Interviewer: What is the target?

Designer: PqqA binding protein from Acetobacteraceae, possibly one domain of it. Proteins of this family bind the peptide PqqA, from which the cofactor PQQ is made.

Interviewer: Here are the two starting sequences.
Target: MSDAPVFVTESSVLAFARGYRLQHDRVRDVWLIQAPEKAFVTEGTAPHILRLVDGERSVGSLIDELARRFSAPREIIASDVLALLSDLTAKGVLRA
Starting binder: QDLREEIEELARDYMEELRAHLEESGFVSKEHIRMFLEFLFNHLQRKIRRTFPDESPEVLQELIAFAYKEFQRVIDEFVEEVEAQ

Predicted complex (target, then binder):
């Protein structure tokens, strides 16, 4: 199978790929993407987005939840969500 | 117009959009305003890079960092106004 980038759309349903998970480092109070050999610190909006990735809700539903939670314009939320999830899917951290 | 002026105008437009949205939605907590700012700034950052694709990434990053500092200042003033009511 090709490793070519996959378009993420609002209808996509994403989960962490095998060997990847989101983890809270309670000592440093940061959220990490735990990979097989290393961990990546997430900051800003990323942890809020990634905590809603569950393999069951669509990206559109995830955007709706964040827009409601932060009382923010949906377009602004969607722009950030699609950019992050597309990047992580292209890197093999997330899968459809 | 020069690059700095164009980026400052775009940032002001986004800040006016933020203020209008916060007034329309009613009371919001400082935490909600902070997260909305983060989403808005990420959106602005992507817009700037798409609008000026031929400019030096280092120059754009410096101007973006300056705009973020202005966003923080305006937000702090807005939160103080809301808390004073």
């Amino acid at each position: 199978m090709s490793d070519a980038p996959v378009f993420v759309t609002e209808s996509s349903v994403l989960a962490f790929a095998r060997g990847y998970r989101l983890q809270h480092d309670r000592v440093r109070d940061v959220w990490l993407i735990q990979a097989p050999e290393k961990a990546f610190v997430t900051e800003g909006t990323a942890p809020h987005i990634l905590r809603l990735v569950d393999g069951e809700r669509s990206v559109g539903s995830l955007i709706d939840e964040l827009a409601r939670r932060f009382s923010a314009p949906r377009e602004i939320i969607a722009s950030d969500v699609l950019a992050l999830l597309s990047d992580l899917t292209a890197k093999g951290v997330l899968r459809a | 117009q020069d690059l700095r002026e164009e980026i400052e105008e775009l940032a002001r437009d986004y800040m006016e959009e933020l203020r209008a949205h916060l007034e329309e939605s009613g009371f919001v907590s400082k935490e909600h305003i902070r997260m909305f700012l983060e989403f808005l700034f990420n959106h602005l950052q992507r817009k700037i890079r798409r609008t000026f694709p031929d400019e030096s990434p280092e120059v754009l990053q410096e101007l973006i960092a300056f705009a973020y500092k202005e966003f923080q200042r305006v937000i702090d003033e807005f939160v103080e106004e809301v808390e004073a009511q």
Where does the binder sit, and how are its effects known?

Designer: On the target, the site runs from T45, H48 and I49 on one helix, past R69 and F70 on another, through the loop S71, A72 and P73, to a helix carrying E75, I76, I77, S79, D80 and A83. It is a greasy strip with a polar, acidic edge. The binder lays two helices on it: H21 on the first, and H32, M35, F36, F39, L40, N42, H43 and R46 on the second. All structures and effects here are computed from modelled interfaces; none is measured in an experiment.

Interviewer: Trial 1 is F36L + E38L + F39Y + L40H. What is the predicted consequence for target engagement?

Designer: Probably much weaker engagement, so the start stays the best design so far. Before the swaps, the binder's F36 lies against target A72 and P73, F39 reaches T45, I49, F70, I77 and D80, L40 touches I76, and E38 only grazes T45. Afterwards the model finds no dependable placement. One likely reason is that Y39 and H40 bring polarity to greasy surroundings, but four swaps together can't be separated.

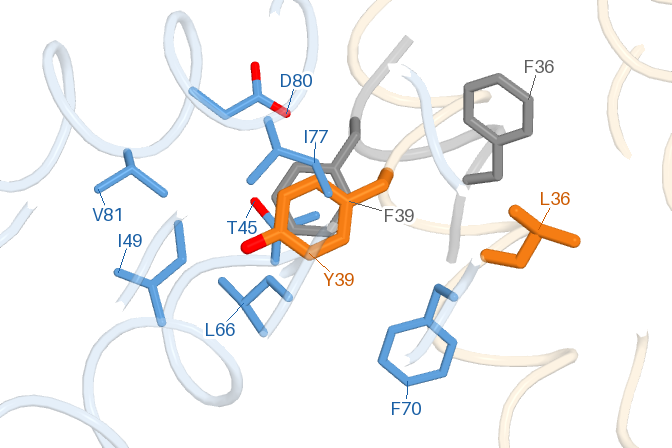
F36L and F39Y near target residues T45, I49, F70, I77 and D80, with the old side chains gray, the new ones orange and the target's residues blue. In every panel, a dashed line is a polar contact in that particular model; some don't hold up in repeat predictions, and the text doesn't count them.

Interviewer: Trial 2 is F36W + R46E. Does it improve or worsen binding?

Designer: Worsens it, by prediction; neither swap is kept. F36 sits on A72 and P73, while R46 has an H-bond to S79, a salt bridge with D80 and packing on D80 and A83. The new pair has no trustworthy pose. E46 would put a negative charge where the target already has D80, which plausibly hurts, though W36 may share the blame.

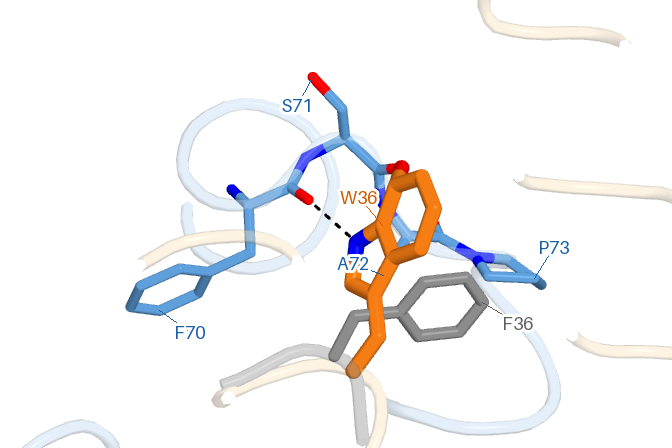
F36W beside target residues F70, S71, A72 and P73.

Interviewer: Trial 3 is K30V + H32Q. Does the pair help or harm?

Designer: It helps, the model says, and both swaps carry forward into a new best design so far. Binder residue 30 has no steady target contact before or after. H32 packs on target F70; Q32 keeps that and adds an H-bond to the backbone of R69. That polar link may account for the gain, though V30 came along too. Elsewhere, H43 loses its H-bond to S79.

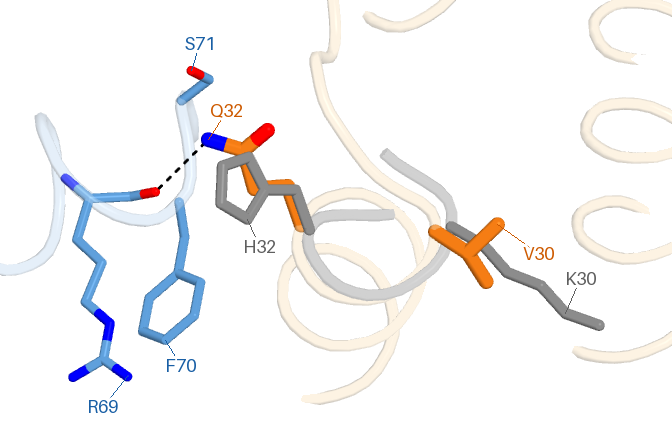
H32Q and K30V near target residues R69, F70 and S71.

Interviewer: Trial 4 is H43Y alone. What should it do to engagement?

Designer: Probably no real change, so the best design so far keeps H43. Histidine packs on target I76. Tyrosine packs on E75, I76 and S79 and has an H-bond to E75, while F36 also gains contact with I76. The contacts look richer, yet the prediction doesn't reward them here, and they don't show why.

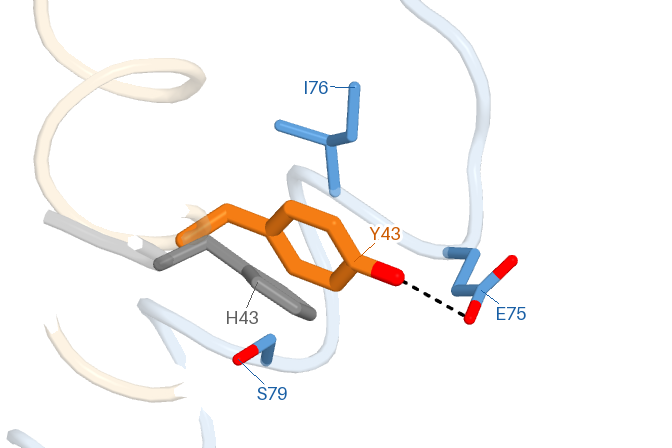
H43Y with target residues E75, I76 and S79.

Interviewer: Trial 5 is R46L, also alone. Better or worse?

Designer: Worse, as modelled, and R46 stays. The arginine holds S79 through an H-bond and D80 through a salt bridge, and packs on S79, D80 and A83. L46 merely brushes S79 and A83. Leucine has no charge to offer D80, a likely reason for the loss.

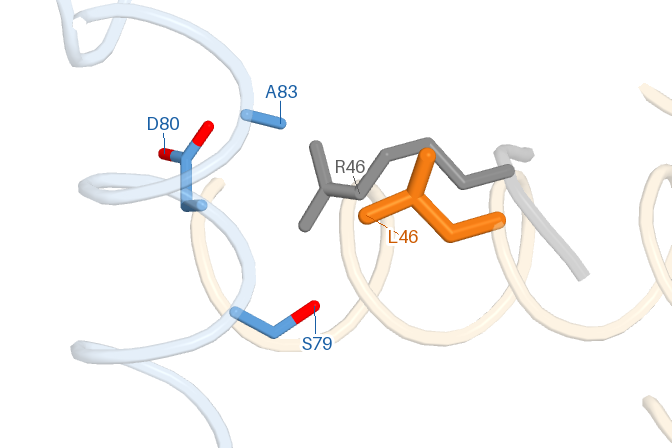
R46L at target residues S79, D80 and A83.

Interviewer: Trial 6 is M35Q + E38D + F39Y + R46L. Help or harm?

Designer: Harm, and a lot of it, by prediction; the best design so far is unchanged. M35 packs on T45, H48 and F70, F39 fills the space among T45, I49, F70, I77 and D80, E38 lightly touches T45, and R46 binds S79 and D80. None of the four replacements gets a reliable position. R46L is unfavorable by itself in trial 5, and added polarity at 35 and 39 may deepen the loss, but the shares are unknown.

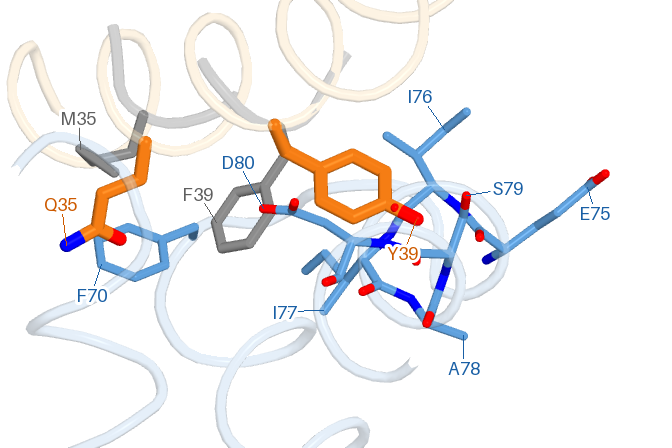
F39Y and M35Q, laid onto the earlier design's pose, near target residues F70, I76, I77 and D80.

Interviewer: Trial 7 is E17Q + H21D + M35I + H43Y. What is the expected consequence?

Designer: Probably stronger engagement. All four swaps carry forward, giving a new best design so far. Q17 packs on S71, where E17 has no steady contact. H21 has an H-bond to the backbone of S71 and packs on P73; D21 keeps an H-bond to S71 but not the packing. I35 stays on H48 and F70 and gives up T45. Y43 again meets E75, I76 and S79, with its H-bond to E75. F36 gains I76, and E38 gains G44. Since H43Y alone looks neutral in trial 4, the gain probably needs more than that swap, but the contacts don't single out a source.

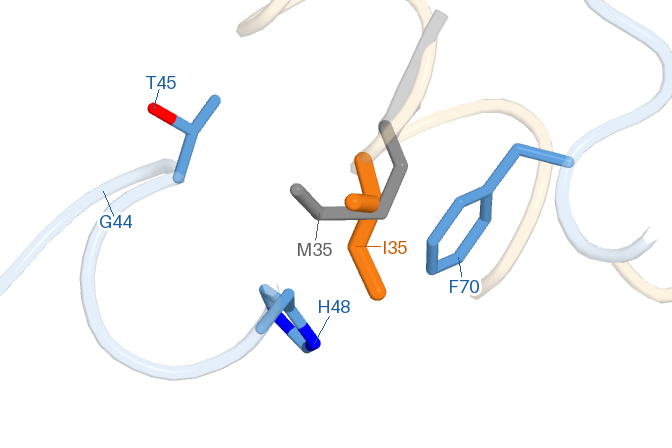
M35I beside target residues G44, T45, H48 and F70.

Interviewer: Trial 8 is I7V + R12N, both on the first helix. Improvement or not?

Designer: Neither; it looks neutral in the prediction, and the best design so far keeps I7 and R12. Neither position has a steady target contact before or after, which fits the lack of effect.

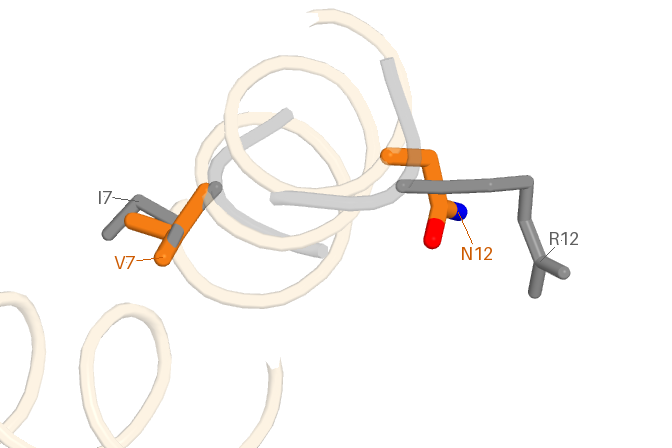
I7V and R12N on the binder's first helix, with no target residue close enough to be drawn.

Interviewer: Trial 9 is Y14Q + D21T + E38D + Y43M. Help or harm?

Designer: Harm, and on a large scale, according to the model; nothing is kept. Y14 lightly touches F70 and S71, and Q14 loses even that. T21 packs on P73 but lacks D21's H-bond to S71. D38 only skims G44 and T45, where E38 packs on G44. M43 keeps I76 and S79 but loses E75 and the H-bond to it. F39 also lets go of F70. L40 gains I76, and R46 an H-bond to the backbone of S79, without rescuing the design. Lost polar links are a plausible cause, with no single culprit.

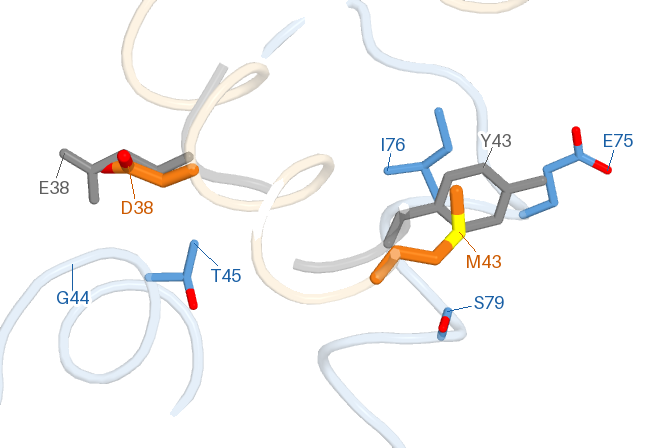
Y43M and E38D near target residues G44, T45, E75, I76 and S79.

Interviewer: Trial 10 is D21E + Q32R + Y43D + R46F. What happens to engagement?

Designer: It probably becomes much weaker, so the best design so far stands. The old residues have H-bonds to S71 from D21, to the backbone of R69 from Q32, to E75 from Y43 and to S79 from R46, which also has a salt bridge with D80. The new ones have no credible pose. Charge offers a likely reason: R32 would face the target's R69, and D43 its E75, like against like.

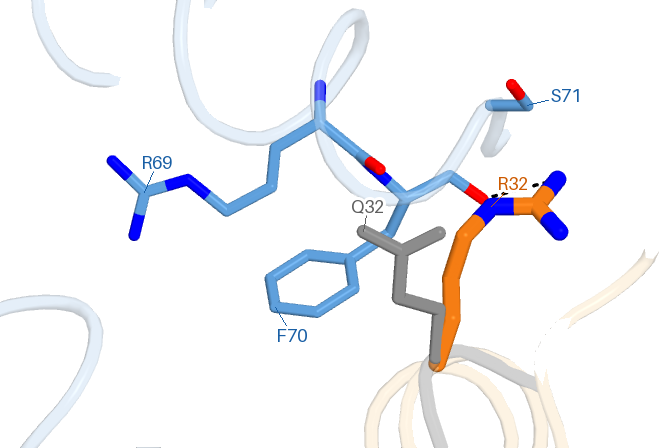
Q32R near target residues R69, F70 and S71.

Interviewer: Trial 11 is Y43Q alone. Better or worse?

Designer: Much worse, as predicted, and Y43 stays. Tyrosine packs on E75, I76 and S79 and has an H-bond to E75; Q43 just grazes I76 and S79. D21 loses its H-bond to S71 and E38 its contact with G44, while L40 picks up I76. Glutamine is polar but has no aromatic ring to cover this patch, which probably matters.

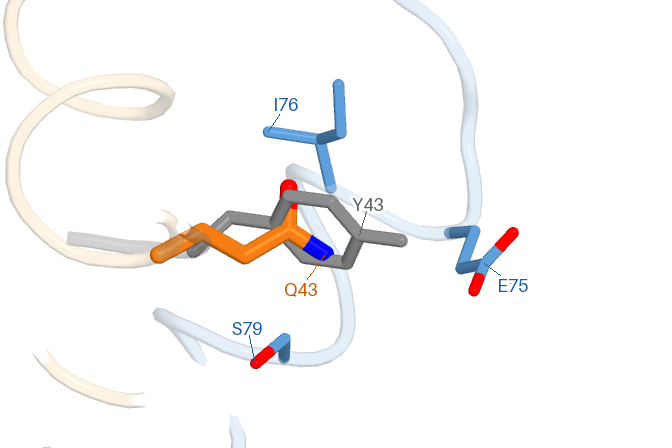
Y43Q with target residues E75, I76 and S79.

Interviewer: Trial 12 is N42K + Y43K. Does it help or harm?

Designer: It harms binding severely, by prediction, and neither lysine is kept. N42 has H-bonds to T45 and D80 and packs on D80; Y43 covers E75, I76 and S79. Positive lysines near acidic E75 and D80 might seem attractive, yet the model can't place them with confidence. Charge alone evidently doesn't replace what the old pair provides, though the swaps can't be told apart.

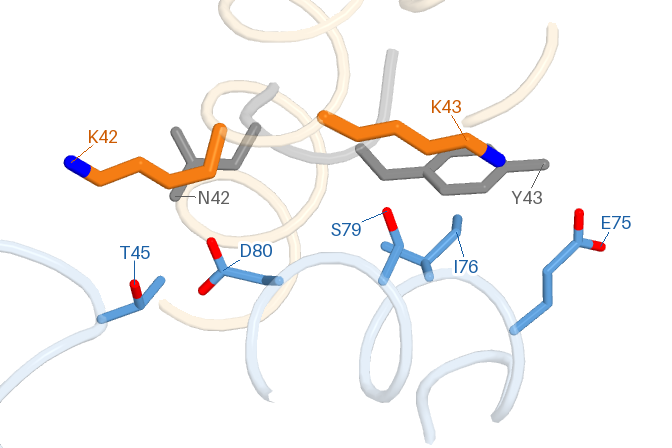
Y43K and N42K near target residues T45, E75, I76, S79 and D80.

Interviewer: Trial 13 is F36I. What is the likely consequence?

Designer: Probably weaker engagement, so F36 remains in the best design so far. Phenylalanine packs on A72, P73 and I76. I36 keeps A72 and meets F70, but gives up P73 and I76. L40 gains I76, while D21 loses its H-bond to S71. Isoleucine is greasy but smaller and not aromatic, so it likely covers this patch less well.

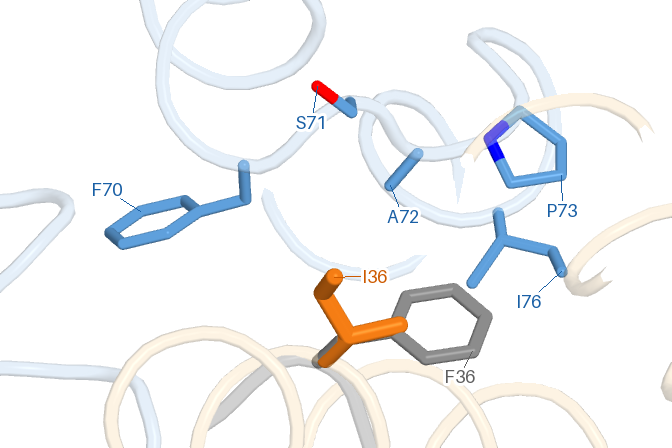
F36I among target residues F70, S71, A72, P73 and I76.

Interviewer: Trial 14 is F36W + F39D. Improves or worsens?

Designer: Worsens it greatly, the model suggests, and both phenylalanines stay. F36 covers A72, P73 and I76, and F39 reaches T45, I49, F70, I77 and D80. The replacements have no convincing placement. D39 would set a negative charge among greasy residues and beside the target's own D80, a probable problem; W36's part stays unclear.

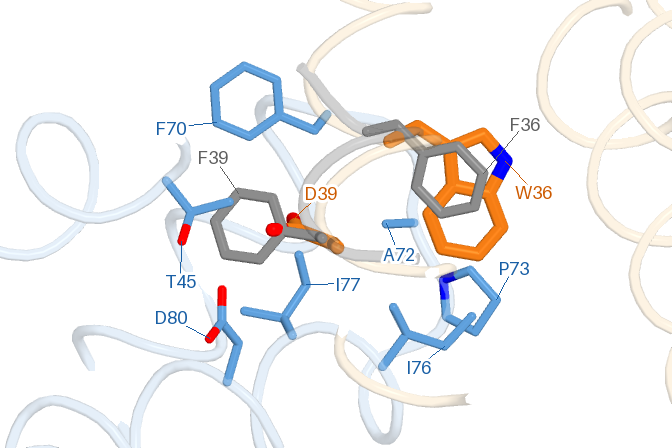
F39D and F36W, laid onto the earlier design's pose, near target residues T45, F70, A72, P73, I77 and D80.

Interviewer: Trial 15 is Y14N + I35F + Y43F + K47N. Help or harm?

Designer: Harm, strongly, in the prediction; the best design so far holds. Y14 lightly touches F70 and S71, I35 packs on H48 and F70, Y43 binds E75, I76 and S79, and K47 has no steady contact. None of the new side chains settles into a dependable pose. F43 lacks the hydroxyl that tyrosine has for H-bonding, which may contribute, but the four swaps are tangled together.

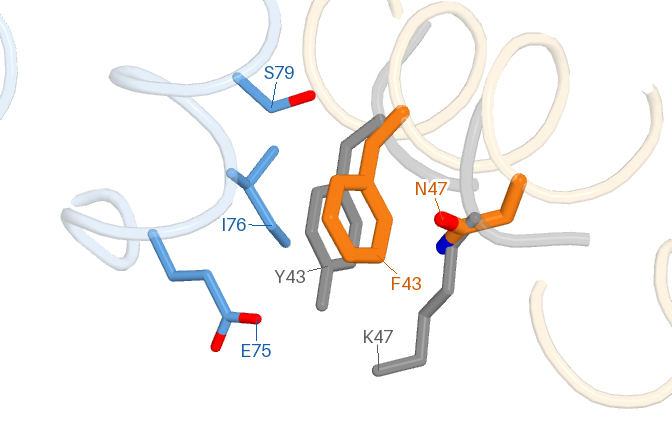
Y43F and K47N near target residues E75, I76 and S79.

Interviewer: Trial 16 is Q32D + R46L. What does it do to engagement?

Designer: Probably nothing much, so Q32 and R46 stay. D32 still packs on F70 and trades the H-bond to R69's backbone for a salt bridge with R69. L46 barely reaches S79, losing R46's salt bridge with D80. The new charge pair may offset that loss, since R46L alone looks unfavorable in trial 5.

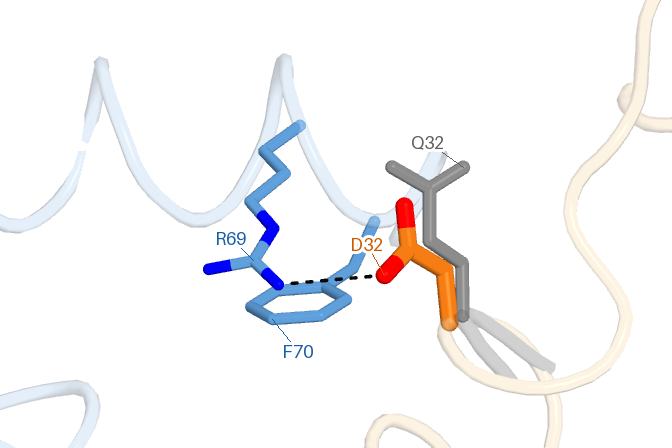
Q32D near target residues R69 and F70.

Interviewer: Trial 17 is A11L, on the first helix. Better or worse?

Designer: Better, by prediction, and L11 carries forward into a new best design so far. Residue 11 has no steady target contact either way. Its neighbor L10 gains packing on I76, while R46 loses its packing on D80. The benefit looks indirect, and the contacts don't fully explain it.

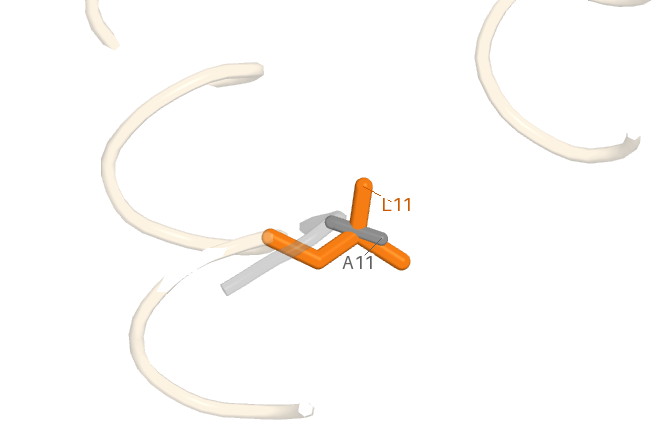
A11L on the binder's first helix, with no target residue close enough to be drawn.

Interviewer: Trial 18 is R4E + R46L. Help or harm?

Designer: Considerable harm, the model says, and neither swap is kept. Residue 4 has no steady target contact before or after. R46 now packs only on A83, and L46 just brushes S79. That small change doesn't explain so large a predicted loss, and R4E's share is unknown.

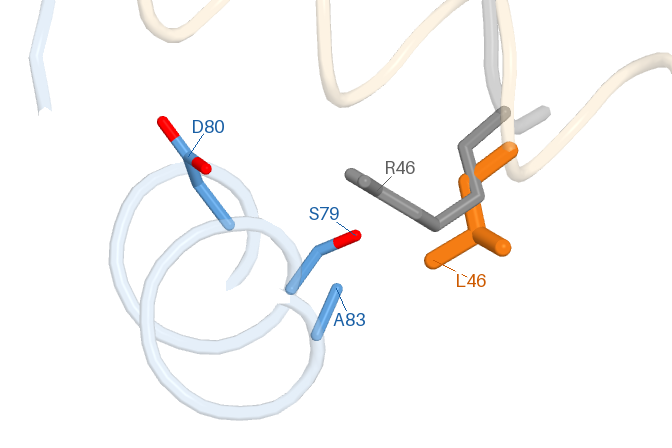
R46L near target residues S79, D80 and A83.

Interviewer: Trial 19 is F36Y. What is the predicted consequence?

Designer: Probably much weaker engagement, so F36 stays. Y36 packs on S71, A72 and P73 but loses I76. Around it, L10 lets go of P73 and I76, and Y14 of S71. Tyrosine keeps the ring but adds a polar hydroxyl, which probably suits this greasy spot poorly.

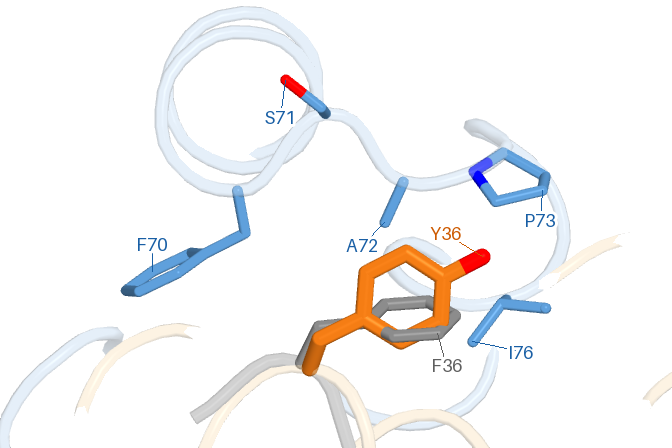
F36Y among target residues F70, S71, A72, P73 and I76.

Interviewer: Which design comes out on top?

Designer: The one from trial 17, predicted to bind far better than the start. It carries K30V, H32Q, E17Q, H21D, M35I, H43Y and A11L.
Final binder: QDLREEIEELLRDYMEQLRADLEESGFVSVEQIRIFLEFLFNYLQRKIRRTFPDESPEVLQELIAFAYKEFQRVIDEFVEEVEAQ

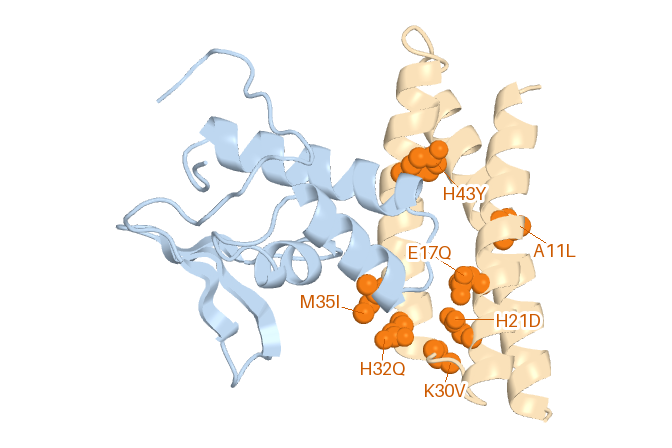
The whole final complex, with the target pale blue, the binder pale orange and the side chains that differ from the start shown as orange spheres.

Interviewer: So what does this target want from a binder?

Designer: The predictions favor a greasy, aromatic core with polar contacts around it. At 36, keep phenylalanine against A72, P73 and I76: isoleucine and tyrosine each lose ground alone, and leucine and tryptophan appear only in losing combinations. At 39, phenylalanine serves T45, I49, F70 and I77; tyrosine and aspartate fare badly there, though always with other swaps. At 35, a greasy, unringed side chain such as isoleucine suits H48 and F70, with less certainty.

At 43, tyrosine covers E75, I76 and S79. Histidine does about as well in the earlier design, but glutamine alone is a large loss, and every other replacement sits in a losing set. At 42, asparagine serves T45 and D80, with lysine tested only alongside Y43K. At 32, glutamine or aspartate can engage R69, while arginine looks risky. At 21, aspartate's link to S71 seems worth keeping.

At 46, arginine is the safer choice near S79 and D80: leucine loses alone, yet looks tolerable beside Q32D. Avoid negative charge near E75 and D80, and polar groups in the greasy core. Finally, don't ignore residues off the interface: A11L is predicted to help without touching the target.